# The Binder Surface on a D-aminoacyl-tRNA Deacylase

The part of the target covered by the binder was a strand with its backbone open to pairing, bordered by loops and a short stretch of helix. Its side chains were mixed: some were nonpolar, while others, notably a pair of arginines, were positively charged. The target was D-aminoacyl-tRNA deacylase from Phycisphaerae, an enzyme of a family that removes D-amino acids wrongly attached to tRNA. The binder was a minibinder of 78 residues. Every complex described here was a computer model, and every verdict on binding was computed from such models; nothing was measured.

Target sequence: MRAVIQRVEYAKLHLVDEQGQRALHTQIGIGLVVLLGIAADDAETDAKWIAGKIAHMRIFEDENQKMNLGALDHDPQGQVLVVPNFTVAGQAHKGRRPDFTGAMKPPEAEQLFERVCELIAGEGLEVQRGVFGGDMRVELVNDGPVTIVIESP

Starting binder sequence: GIIYILQSGKAGVLVIVQGNTLNLFTEDKALTFSVDPKSEDLEKRIEEMVEKNLDDEKEKEAAIRLLKEGLEIIRARS

Computed backbone of the complex, before any changes:
């Protein structure tokens, strides 16, 4: 399982309907935007690993401008926006010749995406989420910039 | 600056708009488009580059749509 994580000042997620009309679906303030890619062989253990890293990774700056704080420890507490993105899973395998391994297919991928969101929320963070299979428009300001890529073992 | 992430969940196509750059991602392709505001026929060039580099029709249609949308964002930032 792979995540591209951006530290943000804010993020806004709009859904696009069949007529091309945009509606605000959700937003966060200071926090993390997570593009979550679920690979075909991912399981509950991968979801736990990714959620634990997102919840506890030291990505926010302390009073000395050092990245020593997690989202739980920051003031204001970091919010999390999780965006399902199976393109990120495919890009993870690009440097290898994958025989047949790629993004996990629906409905299993959607279930595991929801599980990651539940696990992050279970750590005590506010979690907002995109819509699986949706047409989405995310506007964000990267804070730093800080972008981190993590991949479960 | 503001980063825009344009996503078609059905087609598995992602476009990231950052500055004057459009970054296209599919499951197996990554393409970068540098936008020159003085260029003409950018929409036609986008169509040609997508047709040349992608194979799946659903991906091509979504990629062209999202890249043109990203181009509009770049043009509208005055």
């Amino acid at each position: 399982m792979r995540a591209v994580i951006q530290r943000v000042e804010y993020a806004k997620l709009h859904l696009v309907d069949e007529q091309g009309q945009r509606a605000l679906h959700t937003q966060i303030g200071i926090g993390l935007v997570v593009l979550l890619g679920i690979a075909a062989d991912d399981a509950e253990t991968d979801a736990k690993w990714i959620a634990g890293k997102i919840a506890h990774m030291r990505i926010f700056e302390d009073e000395n401008q050092k990245m020593n704080l997690g989202a739980l420890d920051h003031d204001p507490q970091g919010q999390v926006l999780v965006v399902p993105n199976f393109t990120v899973a495919g890009q993870a395998h690009k440097g290898r010749r994958p025989d047949f391994t790629g993004a996990m297919k629906p409905p299993e991928a959607e279930q595991l995406f929801e599980r990651v969101c539940e696990l992050i929320a279970g750590e005590g963070l506010e979690v907002q989420r995109g819509v699986f299979g949706g047409d989405m428009r995310v506007e964000l300001v990267n804070d730093g910039p800080v972008t981190i890529v993590i991949e479960s073992p | 600056g503001i980063i825009y992430i344009l996503q078609s969940g059905k087609a598995g196509v992602l476009v990231i708009v950052q500055g004057n750059t459009l970054n296209l991602f599919t499951e197996d392709k990554a393409l970068t488009f540098s936008v020159d505001p003085k260029s003409e026929d950018l929409e036609k060039r986008i169509e040609e580059m997508v047709e040349k580099n992608l194979d799946d029709e659903k991906e091509k249609e979504a990629a062209i749509r999202l890249l043109k949308e990203g181009l509009e964002i770049i043009r509208a930032r005055s």

In the starting model, the binder's first strand ran along the target strand from D135 to L140. Binder residues I3, I5 and Q7 formed backbone hydrogen bonds with target L140, V138 and M136, and G9 did the same with target G134. Between these anchors, I5 rested against target L35 and V138, and the side chain of Q7 bonded to target N85 and to the backbone of P84. On the binder's second helix, E69 formed salt bridges with target R22 and R137, while R65, itself positive, sat close to R137. Around binder F25 to K29, a loop met target Q91 and A103. This design was the first lead, and each variant was compared with the lead current at the time.

## The helix acid and the start of the first strand

The first variant carried the mutation E69D, on the binder's second helix. According to the prediction, E69D made the binder far worse at holding the target, and the starting design remained the current lead. Glutamate had bridged both target arginines, R22 and R137, and its side chain had also lain along R137. Aspartate kept only the salt bridge with R137. Both acids carry the same charge, so the likely reason was size: the shorter side chain seemed unable to serve both arginines.

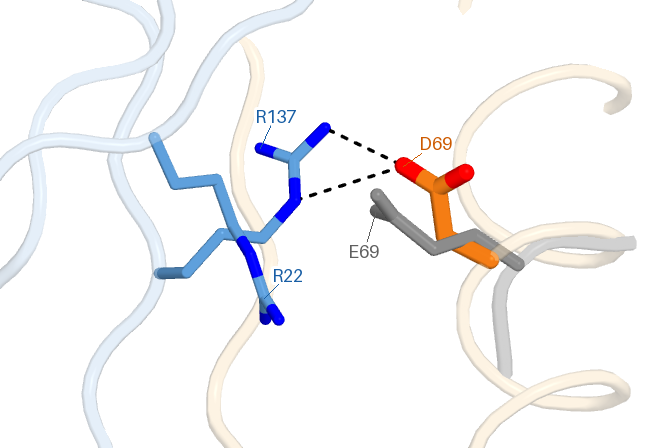
Close-up of E69D, with the old side chain gray, the new one orange, and the target's R22 and R137 blue. Here and below, any dashes link polar atoms that lie close in one sampled model; the discussion ignores those that don't recur across predictions.

The next variant combined G1N, in the loop at the binder's first residue, with I3R, on the first strand. What the pair produced, where the target was concerned, was weaker predicted binding, and the lead was kept. N1 grazed target L140, V141 and N142 just as glycine had. R3 kept the backbone pairing with target L140 and the contact with its side chain, and added a hydrogen bond to target Q6 and contact with N142. The extra contacts did not pay, perhaps because a charged side chain suits nonpolar L140 less well than isoleucine does. The two mutations were not separated.

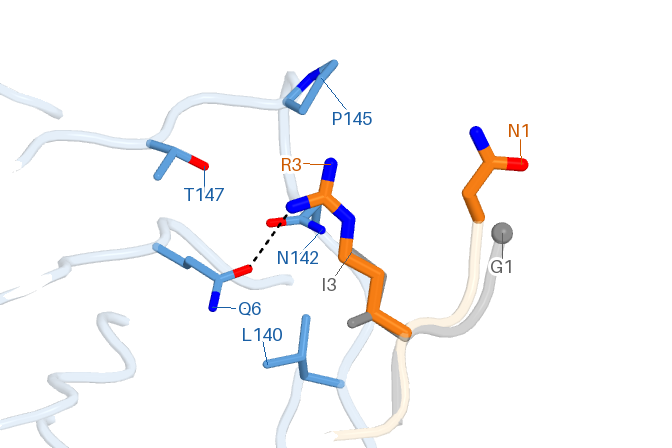
Close-up of I3R and G1N, with the target's Q6, L140, N142, P145 and T147.

E69Q returned to the helix, again starting from the original design. Looking at E69Q, the predicted verdict was strongly unfavorable, and the lead did not change. Glutamine is close to glutamate in size but has no charge. In the model it held no steady contact with the target, so both salt bridges, to R22 and R137, were gone. Small gains elsewhere, such as binder L14 resting against target T87, did not compensate. The loss of negative charge beside two arginines was the probable cause.

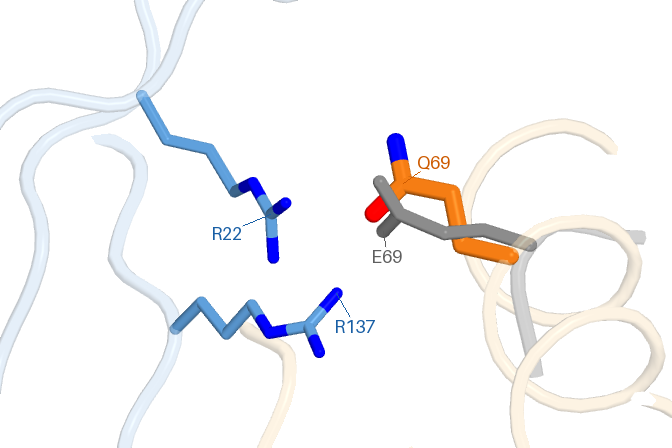
Close-up of E69Q, with the target's R22 and R137.

## The loop at T26 and the neighboring strand

T26V altered the loop that faced target Q91. Within the binder, the T26V change did not noticeably alter its predicted affinity for the target, and the lead stayed in place. The threonine had made a hydrogen bond to Q91 through its backbone. In the variant that bond was absent, as were binder F25's contact with Q91 and K29's backbone bond to it, while V26 only grazed target T87. Since the verdict held steady without them, these contacts with Q91 appeared to contribute little in this case.

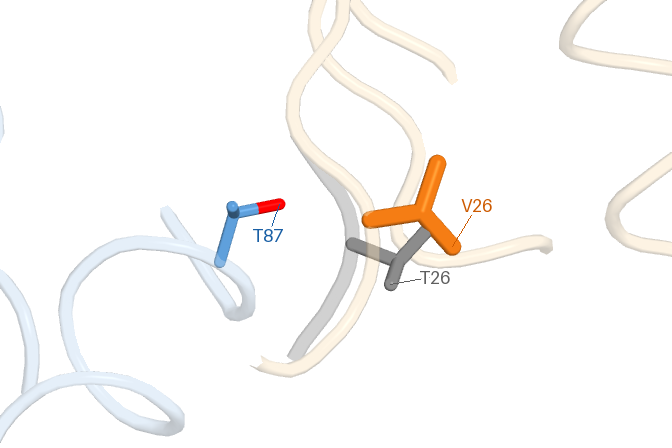
Close-up of T26V, with the target's T87.

On the first strand, L6M replaced one nonpolar side chain with another. According to the prediction, L6M made the binder no better or worse at holding the target, so it was not carried forward. Leucine had rested against target R137, and methionine did the same. Nearby, binder I5 lost its contact with target V138 and Q7 its backbone bond to R137, while I3 gained contact with N142. The similar size and polarity of the two side chains probably explain the even result.

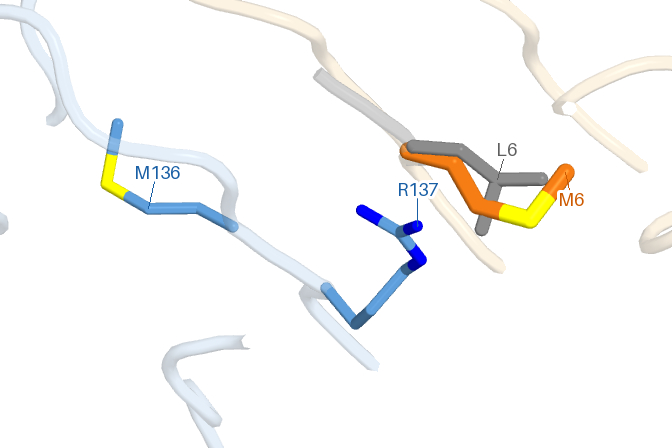
Close-up of L6M, with the target's M136 and R137.

I3L tested another nonpolar exchange on the same strand. What it produced, where the target was concerned, was essentially unaltered predicted binding, and the lead was retained. L3 kept everything that I3 had offered: the backbone pairing with target L140 and the contact with that residue's side chain. Isoleucine and leucine are equal in size and both nonpolar, so it is reasonable to infer that either could satisfy L140.

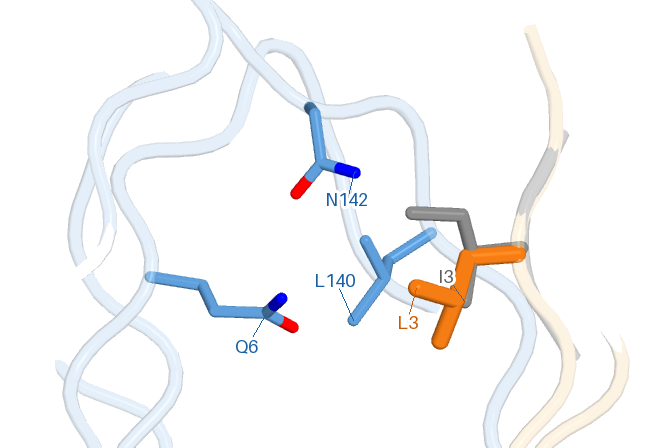
Close-up of I3L, with the target's Q6, L140 and N142.

## The second helix, the first residue and the strand's end

One variant joined D28P, in the loop near target Q91 and K94, to L66F, on the second helix. Looking at the pair, the predicted verdict was strongly unfavorable, and the lead was unchanged. D28 had only brushed Q91 and K94, and P28 had no steady contact at all. F66, by contrast, came to rest against target R137, which L66 had merely grazed. Elsewhere, binder Q7 lost its contact with N85 and its backbone bond to R137, gaining contact with M136 instead, and F25 came away from Q91. The contacts do not show which mutation did the damage, or why it was so large.

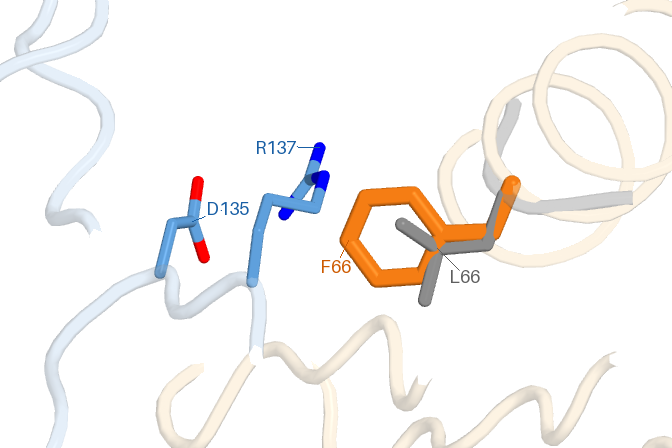
Close-up of L66F, with the target's D135 and R137.

Y4V, on the first strand, was then paired with E69D on the second helix. Within the binder, this double change greatly decreased its predicted affinity for the target, and the lead was kept. Y4 had lain against target E139, whereas V4 touched R137 instead. D69 made no steady contact, so the salt bridges to target R22 and R137 disappeared. E69D alone had already been predicted to be very costly, and the loss of those charge pairs is again the likeliest reason. What Y4V added to the harm, if anything, could not be told.

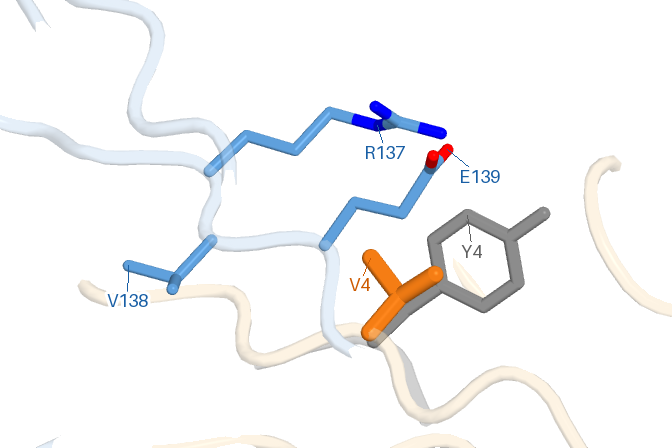
Close-up of Y4V, with the target's R137, V138 and E139.

G1A made a very small change at the binder's first residue. According to the prediction, G1A made the binder worse at holding the target, and it was not adopted. Alanine skimmed the same target residues as glycine had, L140, V141 and N142. The differences lay further off: binder Q7 lost its contact with N85, and E69 no longer lay along R137, although its salt bridges remained. Nothing in the contacts of residue 1 itself explains the result.

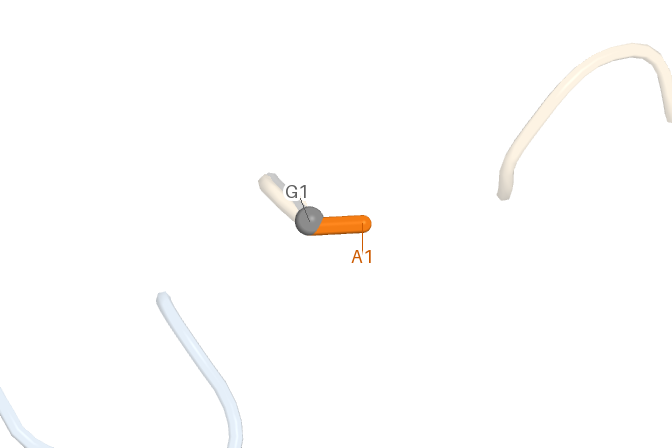
Close-up of G1A, where no target residue is close enough to be drawn.

Two mutations near the end of the first strand, L6P and G9A, were made together. What they produced, where the target was concerned, was much weaker predicted binding, and the lead stood. In the lead, L6 rested against target R137 and G9 paired by its backbone with G134. The model of the variant did not place the binder reliably, so its contacts cannot be compared with the old ones. L6M had been tolerated, which suggests that proline itself may not have suited position 6, but G9A could equally have been responsible.

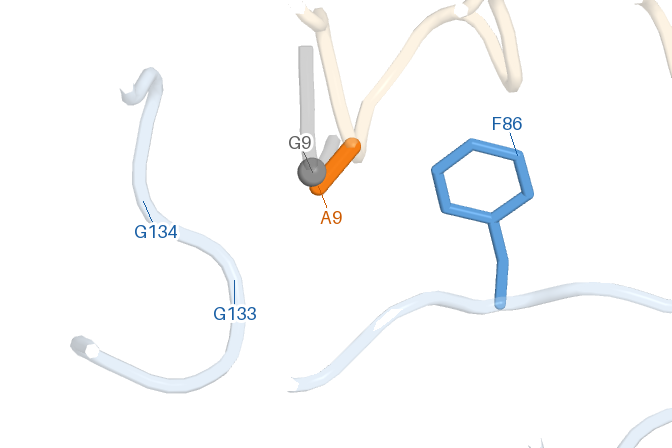
Close-up of G9A, with the target's F86, G133 and G134.

## Loops and the core of the strand pairing

K10F and T26S changed two separate loops of the binder. Looking at the pair, the predicted verdict was unfavorable, and the lead was preserved. F10 grazed target G133 much as K10 had. S26 lost the backbone hydrogen bond to target Q91 and only skimmed T87, while binder F25 and K29 also lost their contacts with Q91. The same losses had accompanied T26V without a predicted penalty, so they do not account for this result, and the two mutations were not resolved.

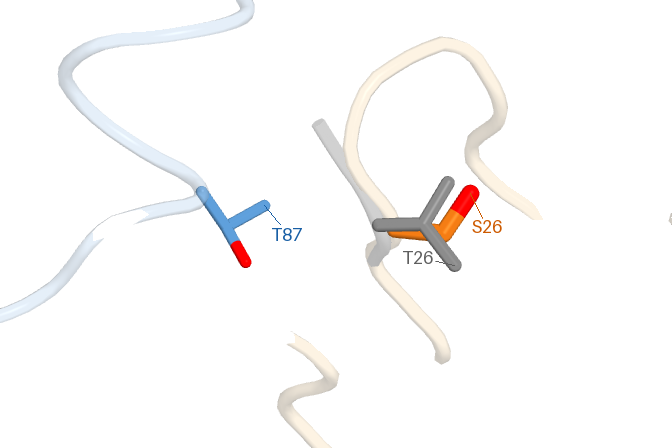
Close-up of T26S, with the target's T87.

T26Y placed a large aromatic side chain in the loop near target Q91. Within the binder, this change decreased its predicted affinity for the target, and the lead was not replaced. Y26 touched target T87 only lightly, and the contacts of binder T26, F25 and K29 with Q91 were lost, exactly as with valine. The contacts therefore do not explain why tyrosine fared worse; its greater bulk is one possibility.

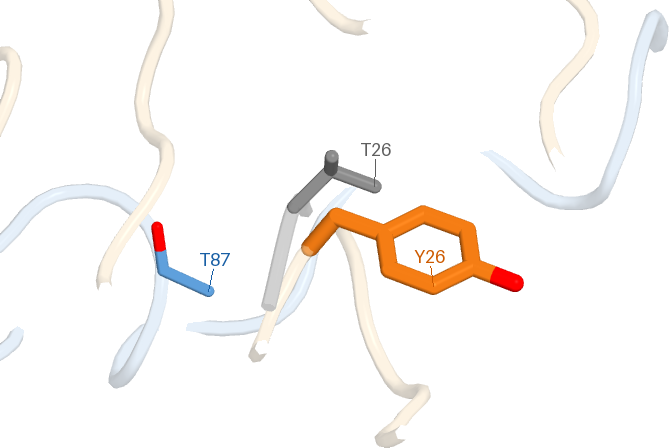
Close-up of T26Y, with the target's T87.

I5G, in the middle of the first strand, was combined with T26S in the loop. According to the prediction, the pair made the binder far worse at holding the target, and the lead remained. I5 had filled the space beside target L35 and V138. G5 kept the backbone pairing with V138 but had no side chain to offer either residue. S26, this time, retained its backbone bond to Q91, and binder F25 gained contact with T87. The missing nonpolar side chain at position 5 was the more probable cause, though the pair was never split.

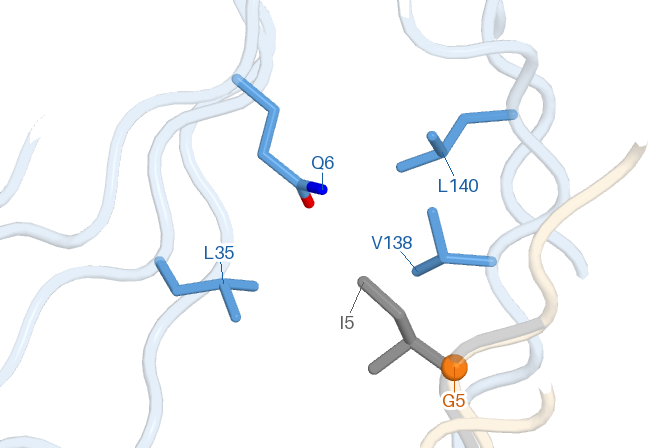
Close-up of I5G, with the target's Q6, L35, V138 and L140.

## The charged flank and the loop at residue 28

D28S, in the loop, was made together with R65D, on the second helix. What the pair produced, where the target was concerned, was tighter predicted binding, and this variant became the current lead. S28 brushed target Q91 and K94 just as D28 had. The clearer change was on the helix, where R65 had placed a positive charge close to target R137. D65 made no steady contact, but the repulsion was gone, which probably helped. Binder S8 lost its hydrogen bond to D135. The two mutations were carried forward together, so their shares remain unknown.

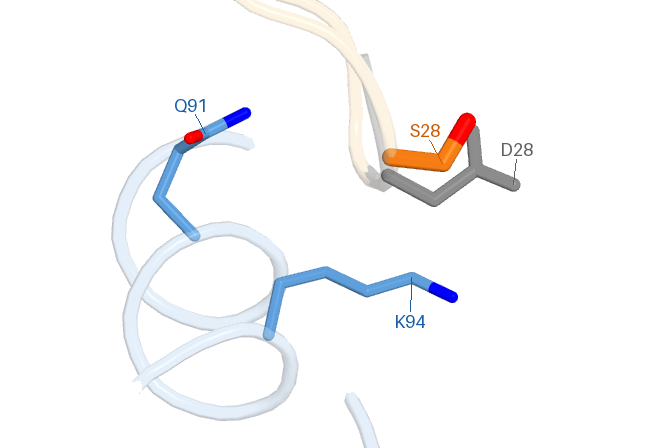
Close-up of D28S, with the target's Q91 and K94.

From the new lead, Y4V was combined with S28D, which restored the original aspartate in the loop. Looking at the pair, the predicted verdict was unfavorable, and the lead with S28 and D65 was kept. V4 only skimmed target V138 and E139, whereas Y4 had rested firmly against E139. D28 made a backbone hydrogen bond to K94, and binder E27 gained a backbone pairing with Q91. Those gains did not rescue the design. The smaller side chain at position 4 may have cost useful contact, but the effect of S28D was not isolated.

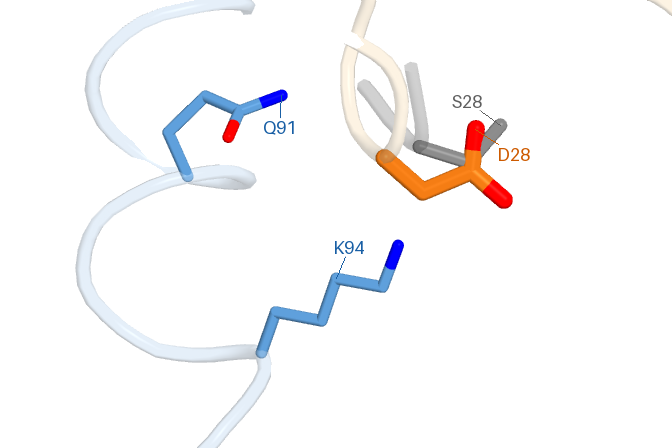
Close-up of S28D, with the target's Q91 and K94.

I5V, on the first strand, was made with K29R, in the loop. Within the binder, this double change greatly decreased its predicted affinity for the target, and the lead was unaffected. In the current lead, I5 touched target L35, V138 and L140. V5 kept the backbone pairing and the contact with V138 but no longer reached L35 or L140. R29 retained K29's backbone bond to Q91, with its positive charge close to that of target K94. Valine's smaller size offers a plausible reason for the loss, although K29R may have contributed.

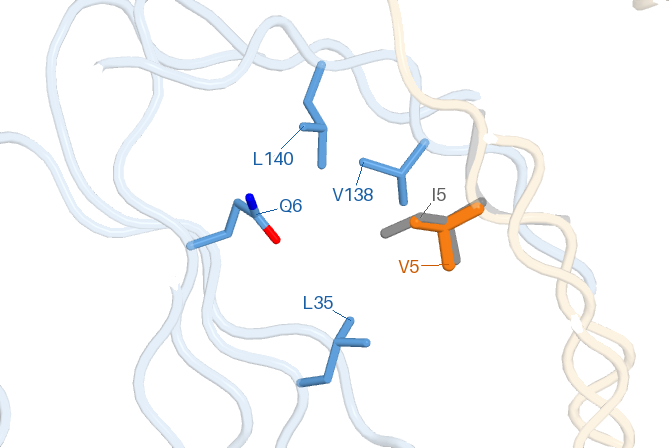
Close-up of I5V, with the target's Q6, L35, V138 and L140.

## Facing M136, the arginines and F86

Q7L replaced a polar side chain with a nonpolar one on the first strand. According to the prediction, Q7L made the binder better at holding the target, and it became the current lead. Q7 had formed side-chain hydrogen bonds to target N85 and to the backbone of P84, and both were lost. L7 still touched N85, newly rested against M136, and kept the backbone bonds to M136 and R137. The likely reason is polarity: nonpolar leucine suits the side chain of M136 better than glutamine does, and that seemed to outweigh the lost bonds.

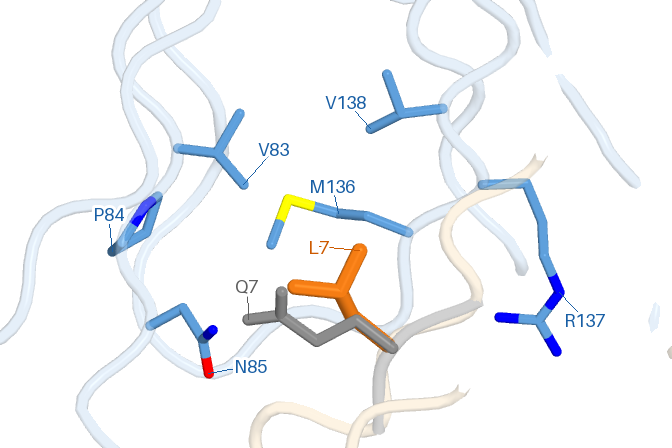
Close-up of Q7L, with the target's V83, P84, N85, M136, R137 and V138.

E69Q was then tried again, now beside L7 and D65. What it produced, where the target was concerned, was weaker predicted binding, and the lead was retained. Here glutamine did find the arginines, forming hydrogen bonds to target R22 and R137 in place of glutamate's salt bridges. Binder L7 gained contact with V83 and lost it with N85. Even with both arginines engaged, the uncharged side chain fell short, which again points to the value of a negative charge.

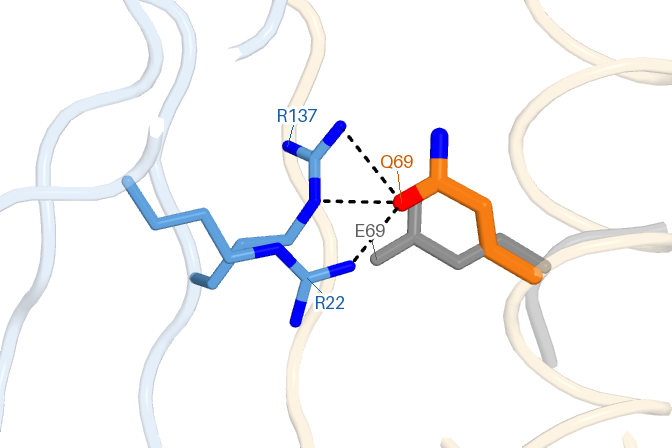
Close-up of E69Q, with the target's R22 and R137.

L14S, on the binder's second strand, was joined to E27Q, in the loop. Looking at the pair, the predicted verdict was strongly unfavorable, and the lead kept its place. L14 had only grazed target N85. E27 had done more: it lay against F86, bonded through its backbone to Q91, and reached the backbone of A103 with its side chain. The variant's model gave no dependable placement of the binder, so the fate of these contacts is unknown, and neither mutation can be singled out.

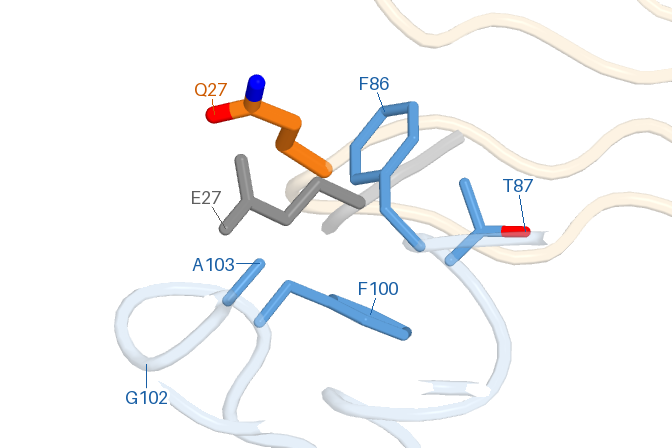
Close-up of E27Q, with the target's F86, T87, F100, G102 and A103.

## The resulting interface

The best design was therefore the one carrying D28S, R65D and Q7L, and it was predicted to bind far better than the starting design.

Best binder sequence: GIIYILLSGKAGVLVIVQGNTLNLFTESKALTFSVDPKSEDLEKRIEEMVEKNLDDEKEKEAAIDLLKEGLEIIRARS

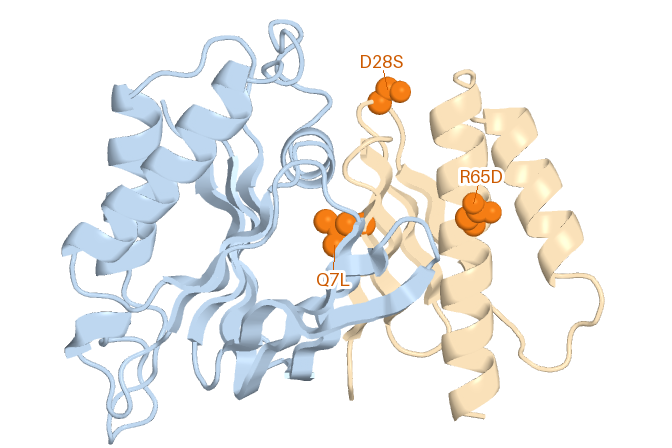
The whole final complex, with the target pale blue, the binder pale orange, and the side chains that differ from the start shown as orange spheres.

## What this target wants from a binder

The predictions favored a binder whose first strand pairs with the target strand from D135 to L140 and fills the spaces beside it with nonpolar side chains. At position 3, facing target L140, isoleucine and leucine served equally well, while arginine appeared only in a poorer pair. Position 5 seemed to need the full size of isoleucine against L35 and its neighbors; glycine and valine both coincided with large losses, though never alone. Position 6 accepted leucine or methionine beside R137. Position 7, facing M136, was predicted to do better with leucine than with glutamine.

The firmest lesson concerned position 69. Glutamate, with both its charge and its length, was favored opposite target R22 and R137. Aspartate and glutamine were each predicted to be worse on their own. In the same region, a positive charge near R137, such as R65, is probably best avoided, although its removal was tested only together with D28S.

Other positions call for more caution. Tyrosine at position 4 and glutamate at position 27 looked useful from their contacts, but they were changed only in combination. In the loop, position 26 tolerated valine but not tyrosine, and even the small step from glycine to alanine at position 1 carried a predicted cost that its contacts did not explain.